Scientist: The target is a CENP-V/GFA domain-containing protein from Basidiomycota: MPHTGSCLCGSVQIKIASSHKSQIACHCNDCQITSGSAHSTNILAKQSDVEFKGDSVKNYDSKAASGNTVTRVFCGNCGSALAHKSKAFGDSMAVQTGTLPDFRKIPFEAELFTKDRWTGLQAINDAAQKETM

The starting minibinder is: PSRREIWQMMMALMRQLMRDLAKEMRDELKKNGGKDAKKIRAEYKRRFAGLRDEFAFPLAAYMP

A model of the two together, with the target as the first chain:
Amino acid sequence: MPHTGSCLCGSVQIKIASSHKSQIACHCNDCQITSGSAHSTNILAKQSDVEFKGDSVKNYDSKAASGNTVTRVFCGNCGSALAHKSKAFGDSMAVQTGTLPDFRKIPFEAELFTKDRWTGLQAINDAAQKETM
Amino acid sequence: PSRREIWQMMMALMRQLMRDLAKEMRDELKKNGGKDAKKIRAEYKRRFAGLRDEFAFPLAAYMP
Repeated sequence: MPHTGSCLCGSVQIKIASSHKSQIACHCNDCQITSGSAHSTNILAKQSDVEFKGDSVKNYDSKAASGNTVTRVFCGNCGSALAHKSKAFGDSMAVQTGTLPDFRKIPFEAELFTKDRWTGLQAINDAAQKETM
Repeated sequence: PSRREIWQMMMALMRQLMRDLAKEMRDELKKNGGKDAKKIRAEYKRRFAGLRDEFAFPLAAYMP
């Protein structure tokens, strides 16, 4: 079943052609900063299965500690985070699920970088717990 | 391809990128004639850790 959604202002419409039955939370520092929250929530989808439709789609490139480029995709009109990608993802990308309403009811299969979890949060029930990876 | 096959491909990619980075470090150490070896090794230690961390999500997503 495909998933659909939008950025906050609606200028970017999102379609995920692949079906996803779970998602992953990441507590690393970059995810906290880029989400503006305690953690990110993501699915991994092939880029060919992901459509961002609209004129406001923008990219931001940064260098990870490895020296590799990480590309973050967002709405340039409202700032909504949409996805990120790098060499480590091959032909896939990490899509932020906050823009995809189906994921409000889809469970988490794992939490990553739990060593960085904020002290005010508890582990998600039934999700695998990975201290770093 | 199956989840296990994709996971194996991701692991192979990580190992190849680790080898490339190790070669880069050896070339840097050789170019400097042994000077700043501690500084260069410390820099690459951070880069190796960063590379491993970048694979955390894709490996978790395809864990067999």

Colleague: Every structure and outcome here is a computed prediction, with no measurement behind it.

Scientist: The first design makes R52L and L59F in the binder's second helix. R52 rests on target M133, which L59 only grazes. Would they disrupt binding?

Colleague: No, predicted binding looks undisturbed. F59 now lies against M133 while L52 hardly reaches it, so one contact may simply replace the other. The starting sequence remains the working design.

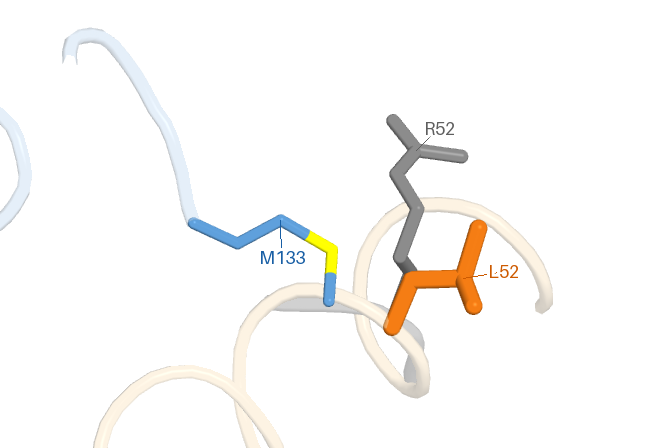
R52L beside target M133, with the old side chain gray, the new one orange and the target blue. Dashes in these pictures mark polar contacts in a single prediction; the text goes by what most predictions agree on, which may be fewer bonds.

Scientist: Would R52F with F55Y help or hurt? R52 touches target M133, and F55 sits on target A88.

Colleague: Hurt, and badly, in the prediction. The binder has no reliable placement, so there are no contacts to explain the loss, and neither substitution can be singled out.

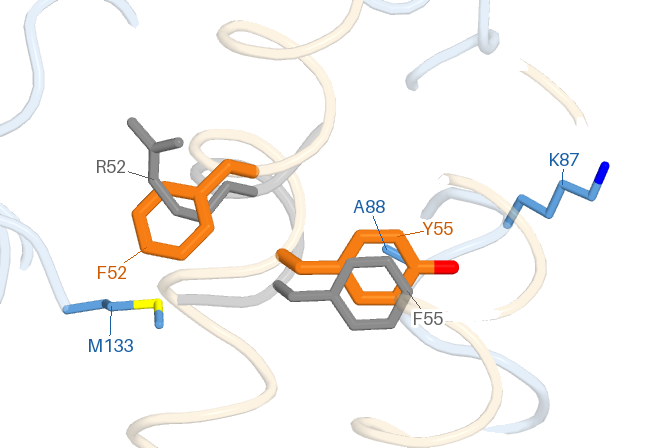
F55Y and R52F with target K87, A88 and M133.

Scientist: Binder F57, in the second helix, sits among target I24, N42, I43, L44, F89, A94 and L112. If F57L were made, would binding suffer?

Colleague: No, predicted binding would improve greatly. Leucine keeps I24, N42, L44, F89 and L112, and binder Y62 gains a hydrogen bond to target S92. This largely hydrophobic pocket probably accommodates a compact, branched side chain more easily than a ring. F57L enters the working design.

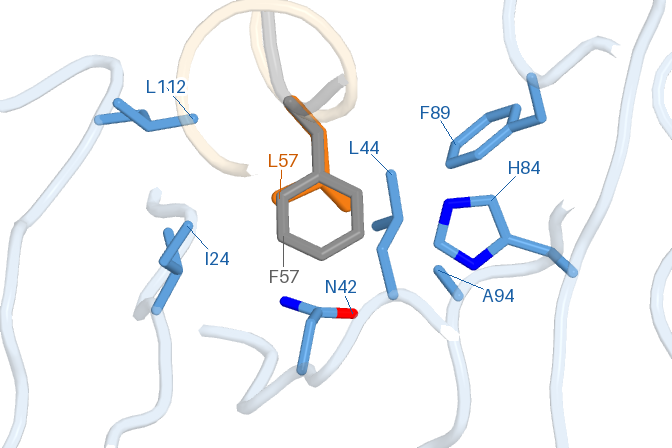
F57L among target I24, N42, L44, F89, A94 and L112.

Scientist: In the binder's first helix, L17 leans on target K87. Would L17K disrupt binding?

Colleague: Yes, modelled binding is severely disrupted. K17 finds no lasting contact, and binder R47 loses both its packing and its backbone hydrogen bond with target S66. A positive charge next to K87 plausibly repels it, where leucine could lie along its hydrocarbon stem.

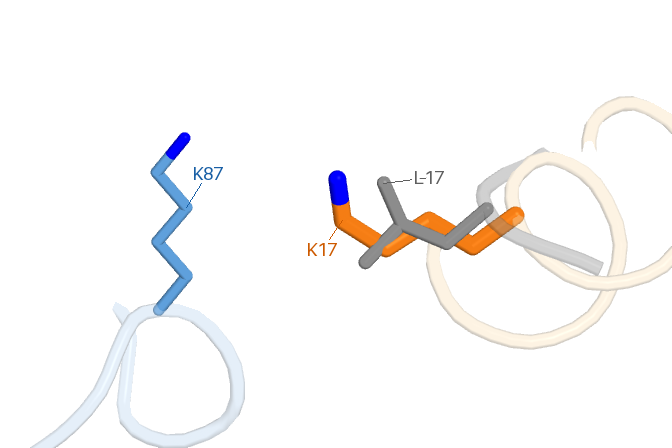
L17K with target K87.

Scientist: On that same helix, M10 touches target F89 and L13 brushes target K87. Would M10F with L13N help or hurt?

Colleague: Help, by the prediction. F10 reaches target L44 as well as F89, while N13 only skims target K87 and A88. Binder L57 trades L44 for target A94, and the hydrogen bond from binder Y62 to target S92 goes. The ring's broader hydrophobic contact may explain the gain, but the substitutions came together, so neither gets sole credit. Both are kept.

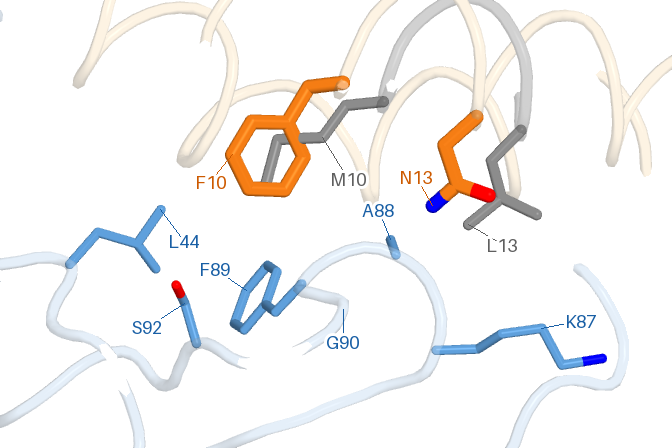
M10F and L13N with target L44, K87, A88 and F89.

Scientist: W7 and R19, also in the first helix, make no consistent contact with the target. With W7Y and R19K, would binding suffer?

Colleague: No, it is expected to hold steady. Neither new side chain engages the target, and both preserve the old chemical character, which probably explains the indifference. The working design stays as it is.

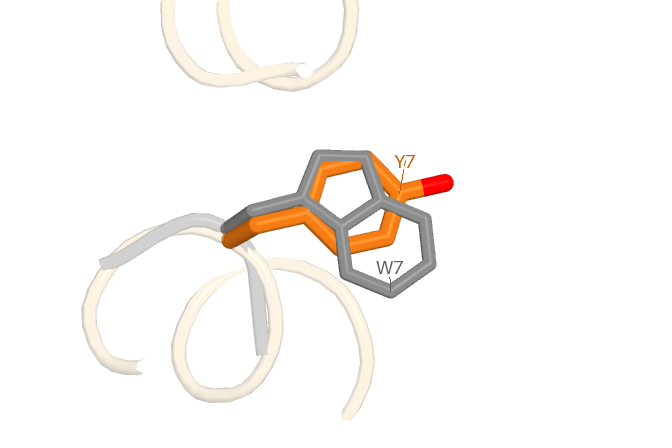
W7Y, with no target residue near enough to draw.

Scientist: Would F55T disrupt binding, given that the binder's ring rests on target A88?

Colleague: No, computed binding is about the same. Threonine still touches A88, so a ring seems unnecessary there. Binder N13 gains a hydrogen bond to the A88 backbone, binder F10 and P58 reach target S92 and L44 respectively, and binder L57 leaves target A94. These shifts bring no net advantage, and F55 stays.

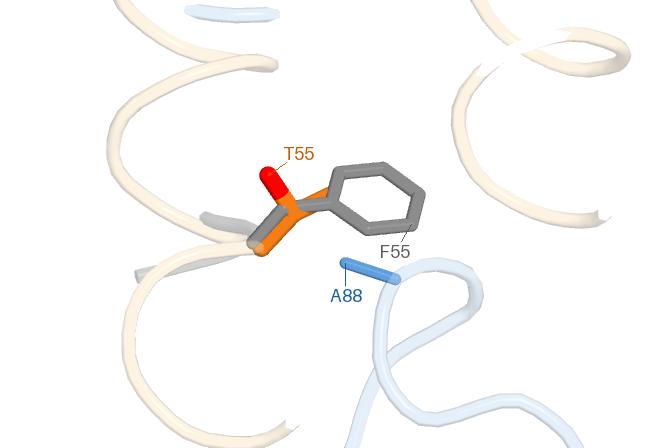
F55T with target A88.

Scientist: R3, early in the binder's first helix, forms a salt bridge with target E109. Would R3E help or hurt, paired with F55R at the target A88 contact?

Colleague: Hurt, the prediction says. E3 loses the bridge, and R55 turns to target M133. Binder F10 comes off target L44 and F89, although binder L57 and P58 pick up L44 and binder M14 reaches A88. Reversing the charge opposite a glutamate is a plausible cost, though it can't be separated from the change at 55.

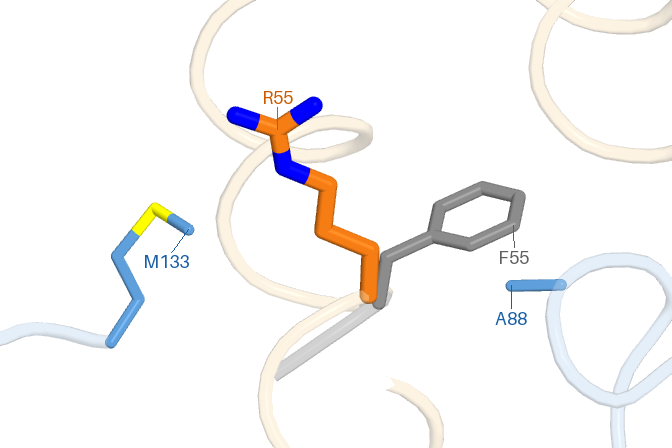
F55R with target A88 and M133.

Scientist: Binder E54, in the second helix, touches target A64 and hydrogen bonds to target S66 and N68. If E54H were made with R3A, removing target E109's partner, would binding suffer?

Colleague: Yes, predicted binding would suffer heavily, and the complex is too uncertain to read contacts from. Alanine cannot form a salt bridge, and histidine may be a poor stand-in for a carboxylate. Either or both could be responsible.

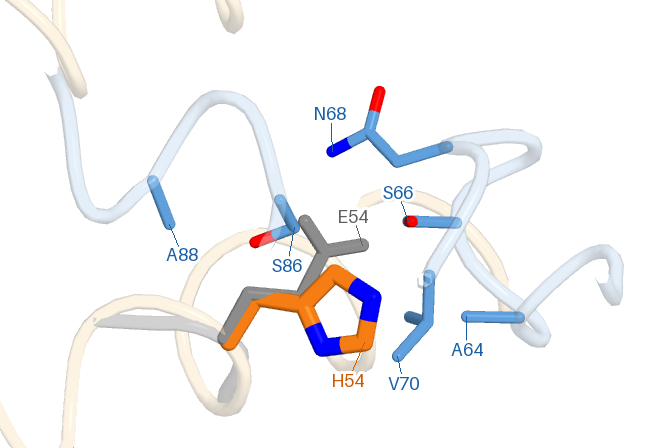
E54H with target A64, S66, N68 and their neighbours.

Scientist: Would L17F with E54D disrupt binding? Binder L17 lies against target K87, and E54 meets target A64, S66 and N68.

Colleague: No, they enhance predicted binding. F17 keeps the K87 contact. D54 gives up A64 but retains the hydrogen bonds to S66 and N68, while binder F10 loses target L44. The shorter acid may hold those bonds with less flexibility, and a ring may give the lysine a broader surface, but their shares are unresolved. Both join the working design.

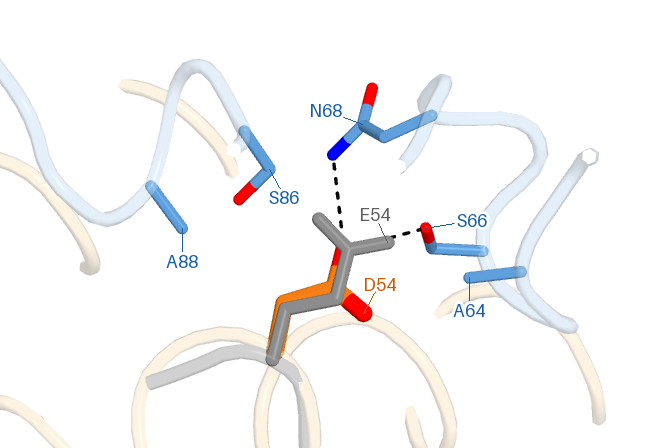
E54D with target A64, S66, N68, S86 and A88.

Scientist: With binder D54 now bonded to target S66 and N68, would D54V help or hurt?

Colleague: Hurt, by a large predicted margin. No dependable binding arrangement emerges. Valine is similar in size but its side chain cannot hydrogen bond, so this lone substitution suggests that those polar contacts anchor the binder.

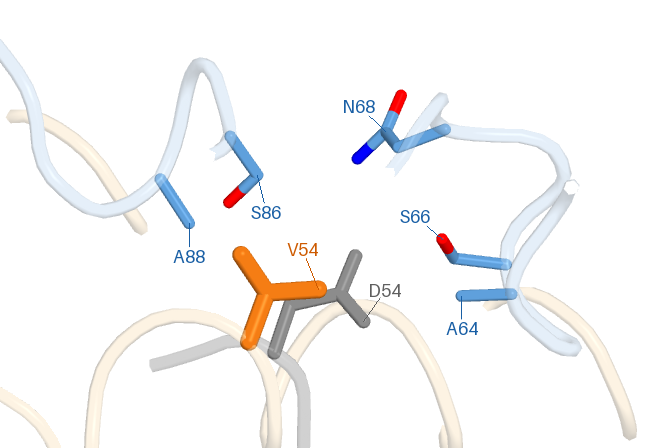
D54V laid onto the earlier design's pose, with target A64, S66 and N68.

Scientist: Binder F10 rests on target F89, and A60, late in the second helix, on target L112. If F10L and A60M were made, would binding suffer?

Colleague: Yes, modelled binding would suffer. M60 spreads across target I24, A110, L112 and K130, but L10 merely grazes target A88. Binder R3 loses its salt bridge, L57 exchanges target A94 for L44, and Y62 regains its bond to target S92. Losing the ring contact may outweigh the gains, or the larger residue at 60 may nudge the binder aside.

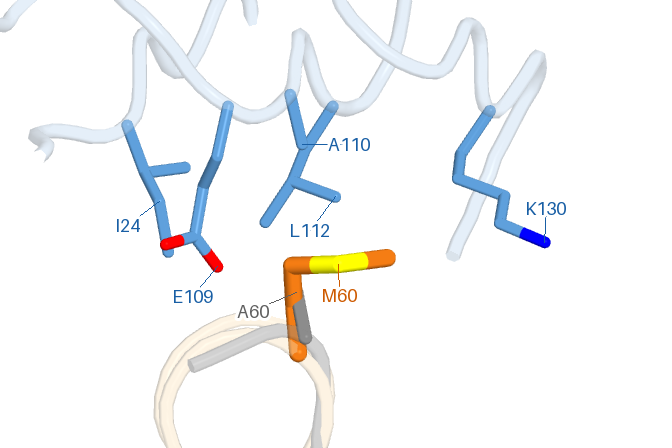
A60M with target I24, E109, A110, L112 and K130.

Scientist: Would F17Y disrupt binding where the binder's ring meets target K87?

Colleague: No, binding looks undisturbed in the prediction. Tyrosine lies against K87 too, suggesting that the ring does the work and the hydroxyl adds little. The working design keeps F17.

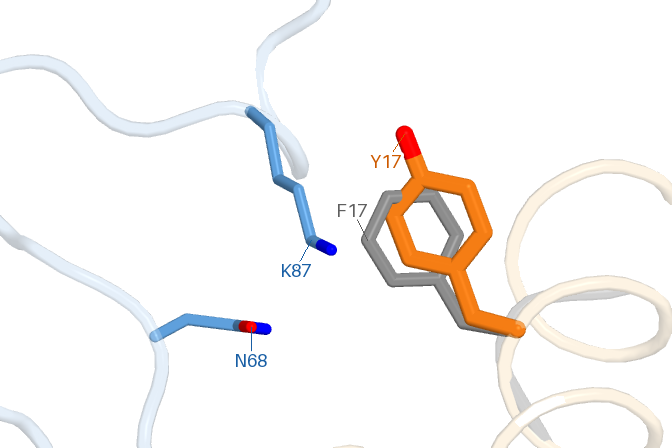
F17Y with target N68 and K87.

Scientist: Y62, at the end of the binder's second helix, touches target L44. Would Y62W help or hurt?

Colleague: Neither, really, as computed. Tryptophan only brushes L44, so close packing from this position may contribute little. Y62 stays.

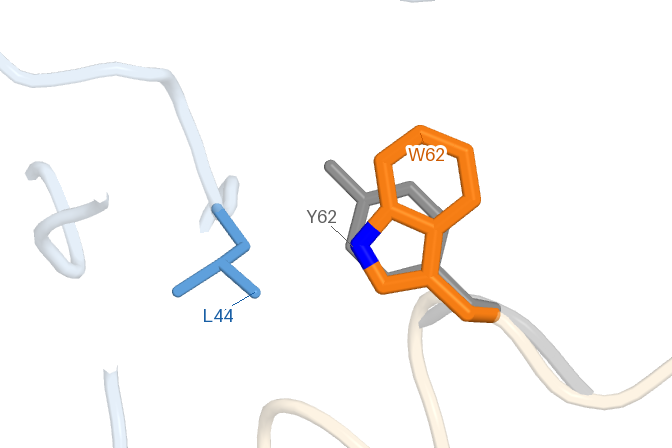
Y62W with target L44.

Scientist: Binder L57 sits among target I24, N42, F89, A94 and L112, and binder A60 also touches L112. With L57M and A60K, would binding suffer?

Colleague: Yes, predicted binding would fall sharply. M57 keeps only N42 and L112, K60 lies against target A110 and L112, and binder R3 loses its salt bridge. Methionine may fill the pocket poorly, and a long, charged lysine may sit awkwardly beside it, but the pair leaves the blame undivided.

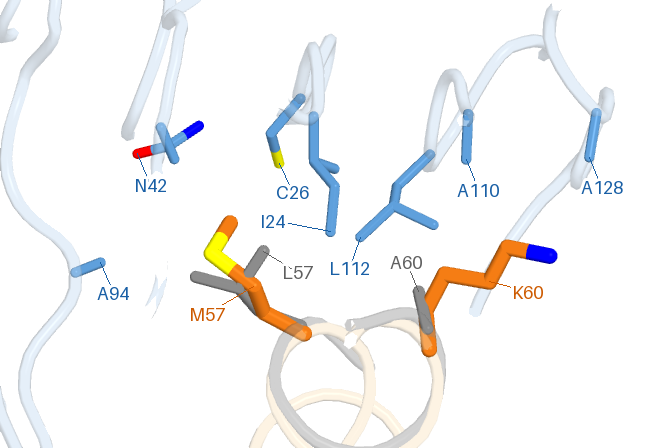
L57M and A60K with target I24, N42, A94, A110 and L112.

Scientist: In the binder's second helix, G50 skims target A65 and S66, and P58 rests on target F89. Would G50L with P58L disrupt binding?

Colleague: Yes, severe disruption is predicted, with no trustworthy placement of the binder. Leucine in place of glycine could crowd the target loop carrying S66, but that is conjecture without contacts, and P58L may contribute.

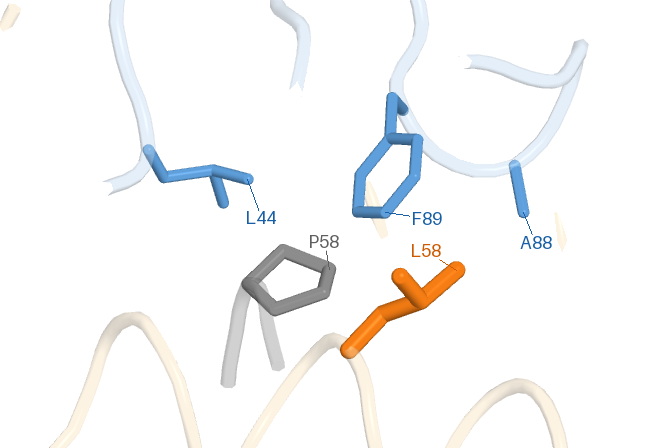
P58L with target L44, A88 and F89.

Scientist: Would P58I with M63D help or hurt? P58 touches target F89, and M63, in the binder's tail, just reaches target K130.

Colleague: Neither, in the prediction. I58 contacts both F89 and target L44, and D63 forms a salt bridge with K130. Binder L57 moves from target A94 to L44, which binder Y62 loses. The gains and losses may cancel, and a bridge from a loose tail may be worth little. Neither substitution is kept.

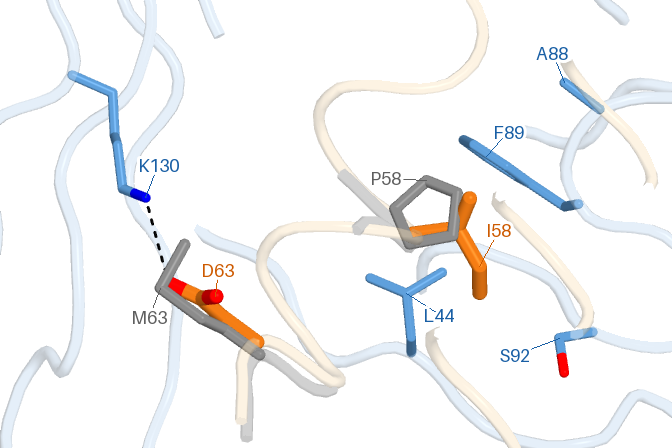
P58I and M63D with target L44, F89 and K130.

Scientist: Binder R52 now only grazes target M133, while P58 still sits on target F89. If R52I and P58F were made, would binding suffer?

Colleague: Yes, it is expected to weaken. I52 settles on M133, and F58 on target L44 and F89. Binder F17 adds target A88, and Y62 packs and hydrogen bonds with target S92. However, binder R3, F10 and L57 lose target E109, F89 and A94 respectively. The new ring may displace F10, though R52I could also play a part.

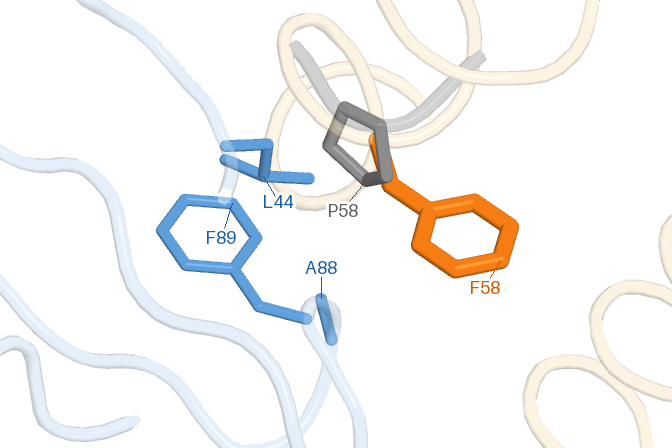
P58F with target L44, A88 and F89.

Scientist: Which design comes out best overall?

Colleague: The one carrying M10F, L13N, L17F, E54D and F57L. It has a confidently modelled interface and far better predicted binding than the start: PSRREIWQMFMANMRQFMRDLAKEMRDELKKNGGKDAKKIRAEYKRRFAGLRDDFALPLAAYMP

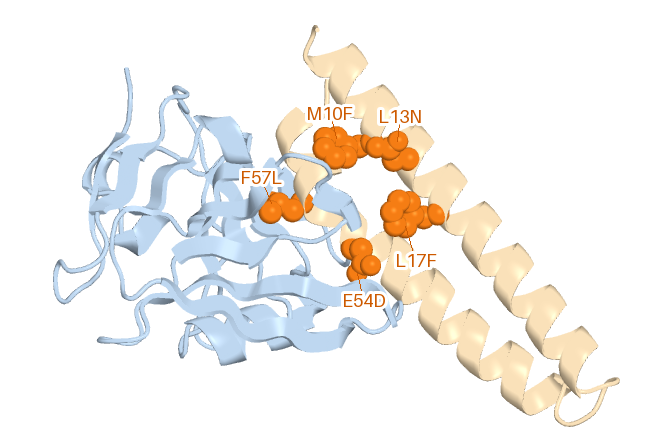
The final complex, with the target pale blue, the binder pale orange and side chains that differ from the start as orange spheres.

Scientist: So what does this target want from a binder?

Colleague: The predictions favor leucine at binder position 57, in the pocket formed by target I24, N42, F89, A94 and L112, and an acid at 54 to accept hydrogen bonds from target S66 and N68. At 17, they favor an uncharged side chain with a hydrophobic face against target K87, with phenylalanine and tyrosine about equal. Binder F10 on target F89 and binder R3 opposite target E109 look useful too, though that evidence comes from paired substitutions.

They argue against lysine at 17 and valine at 54 and, less certainly, against bulk at 50 or 60 or a ring at 58. Threonine at 55 and tryptophan at 62 are tolerated. Extra contacts are not expected to pay when they come at the expense of the pocket fit or the first helix's hold on the target.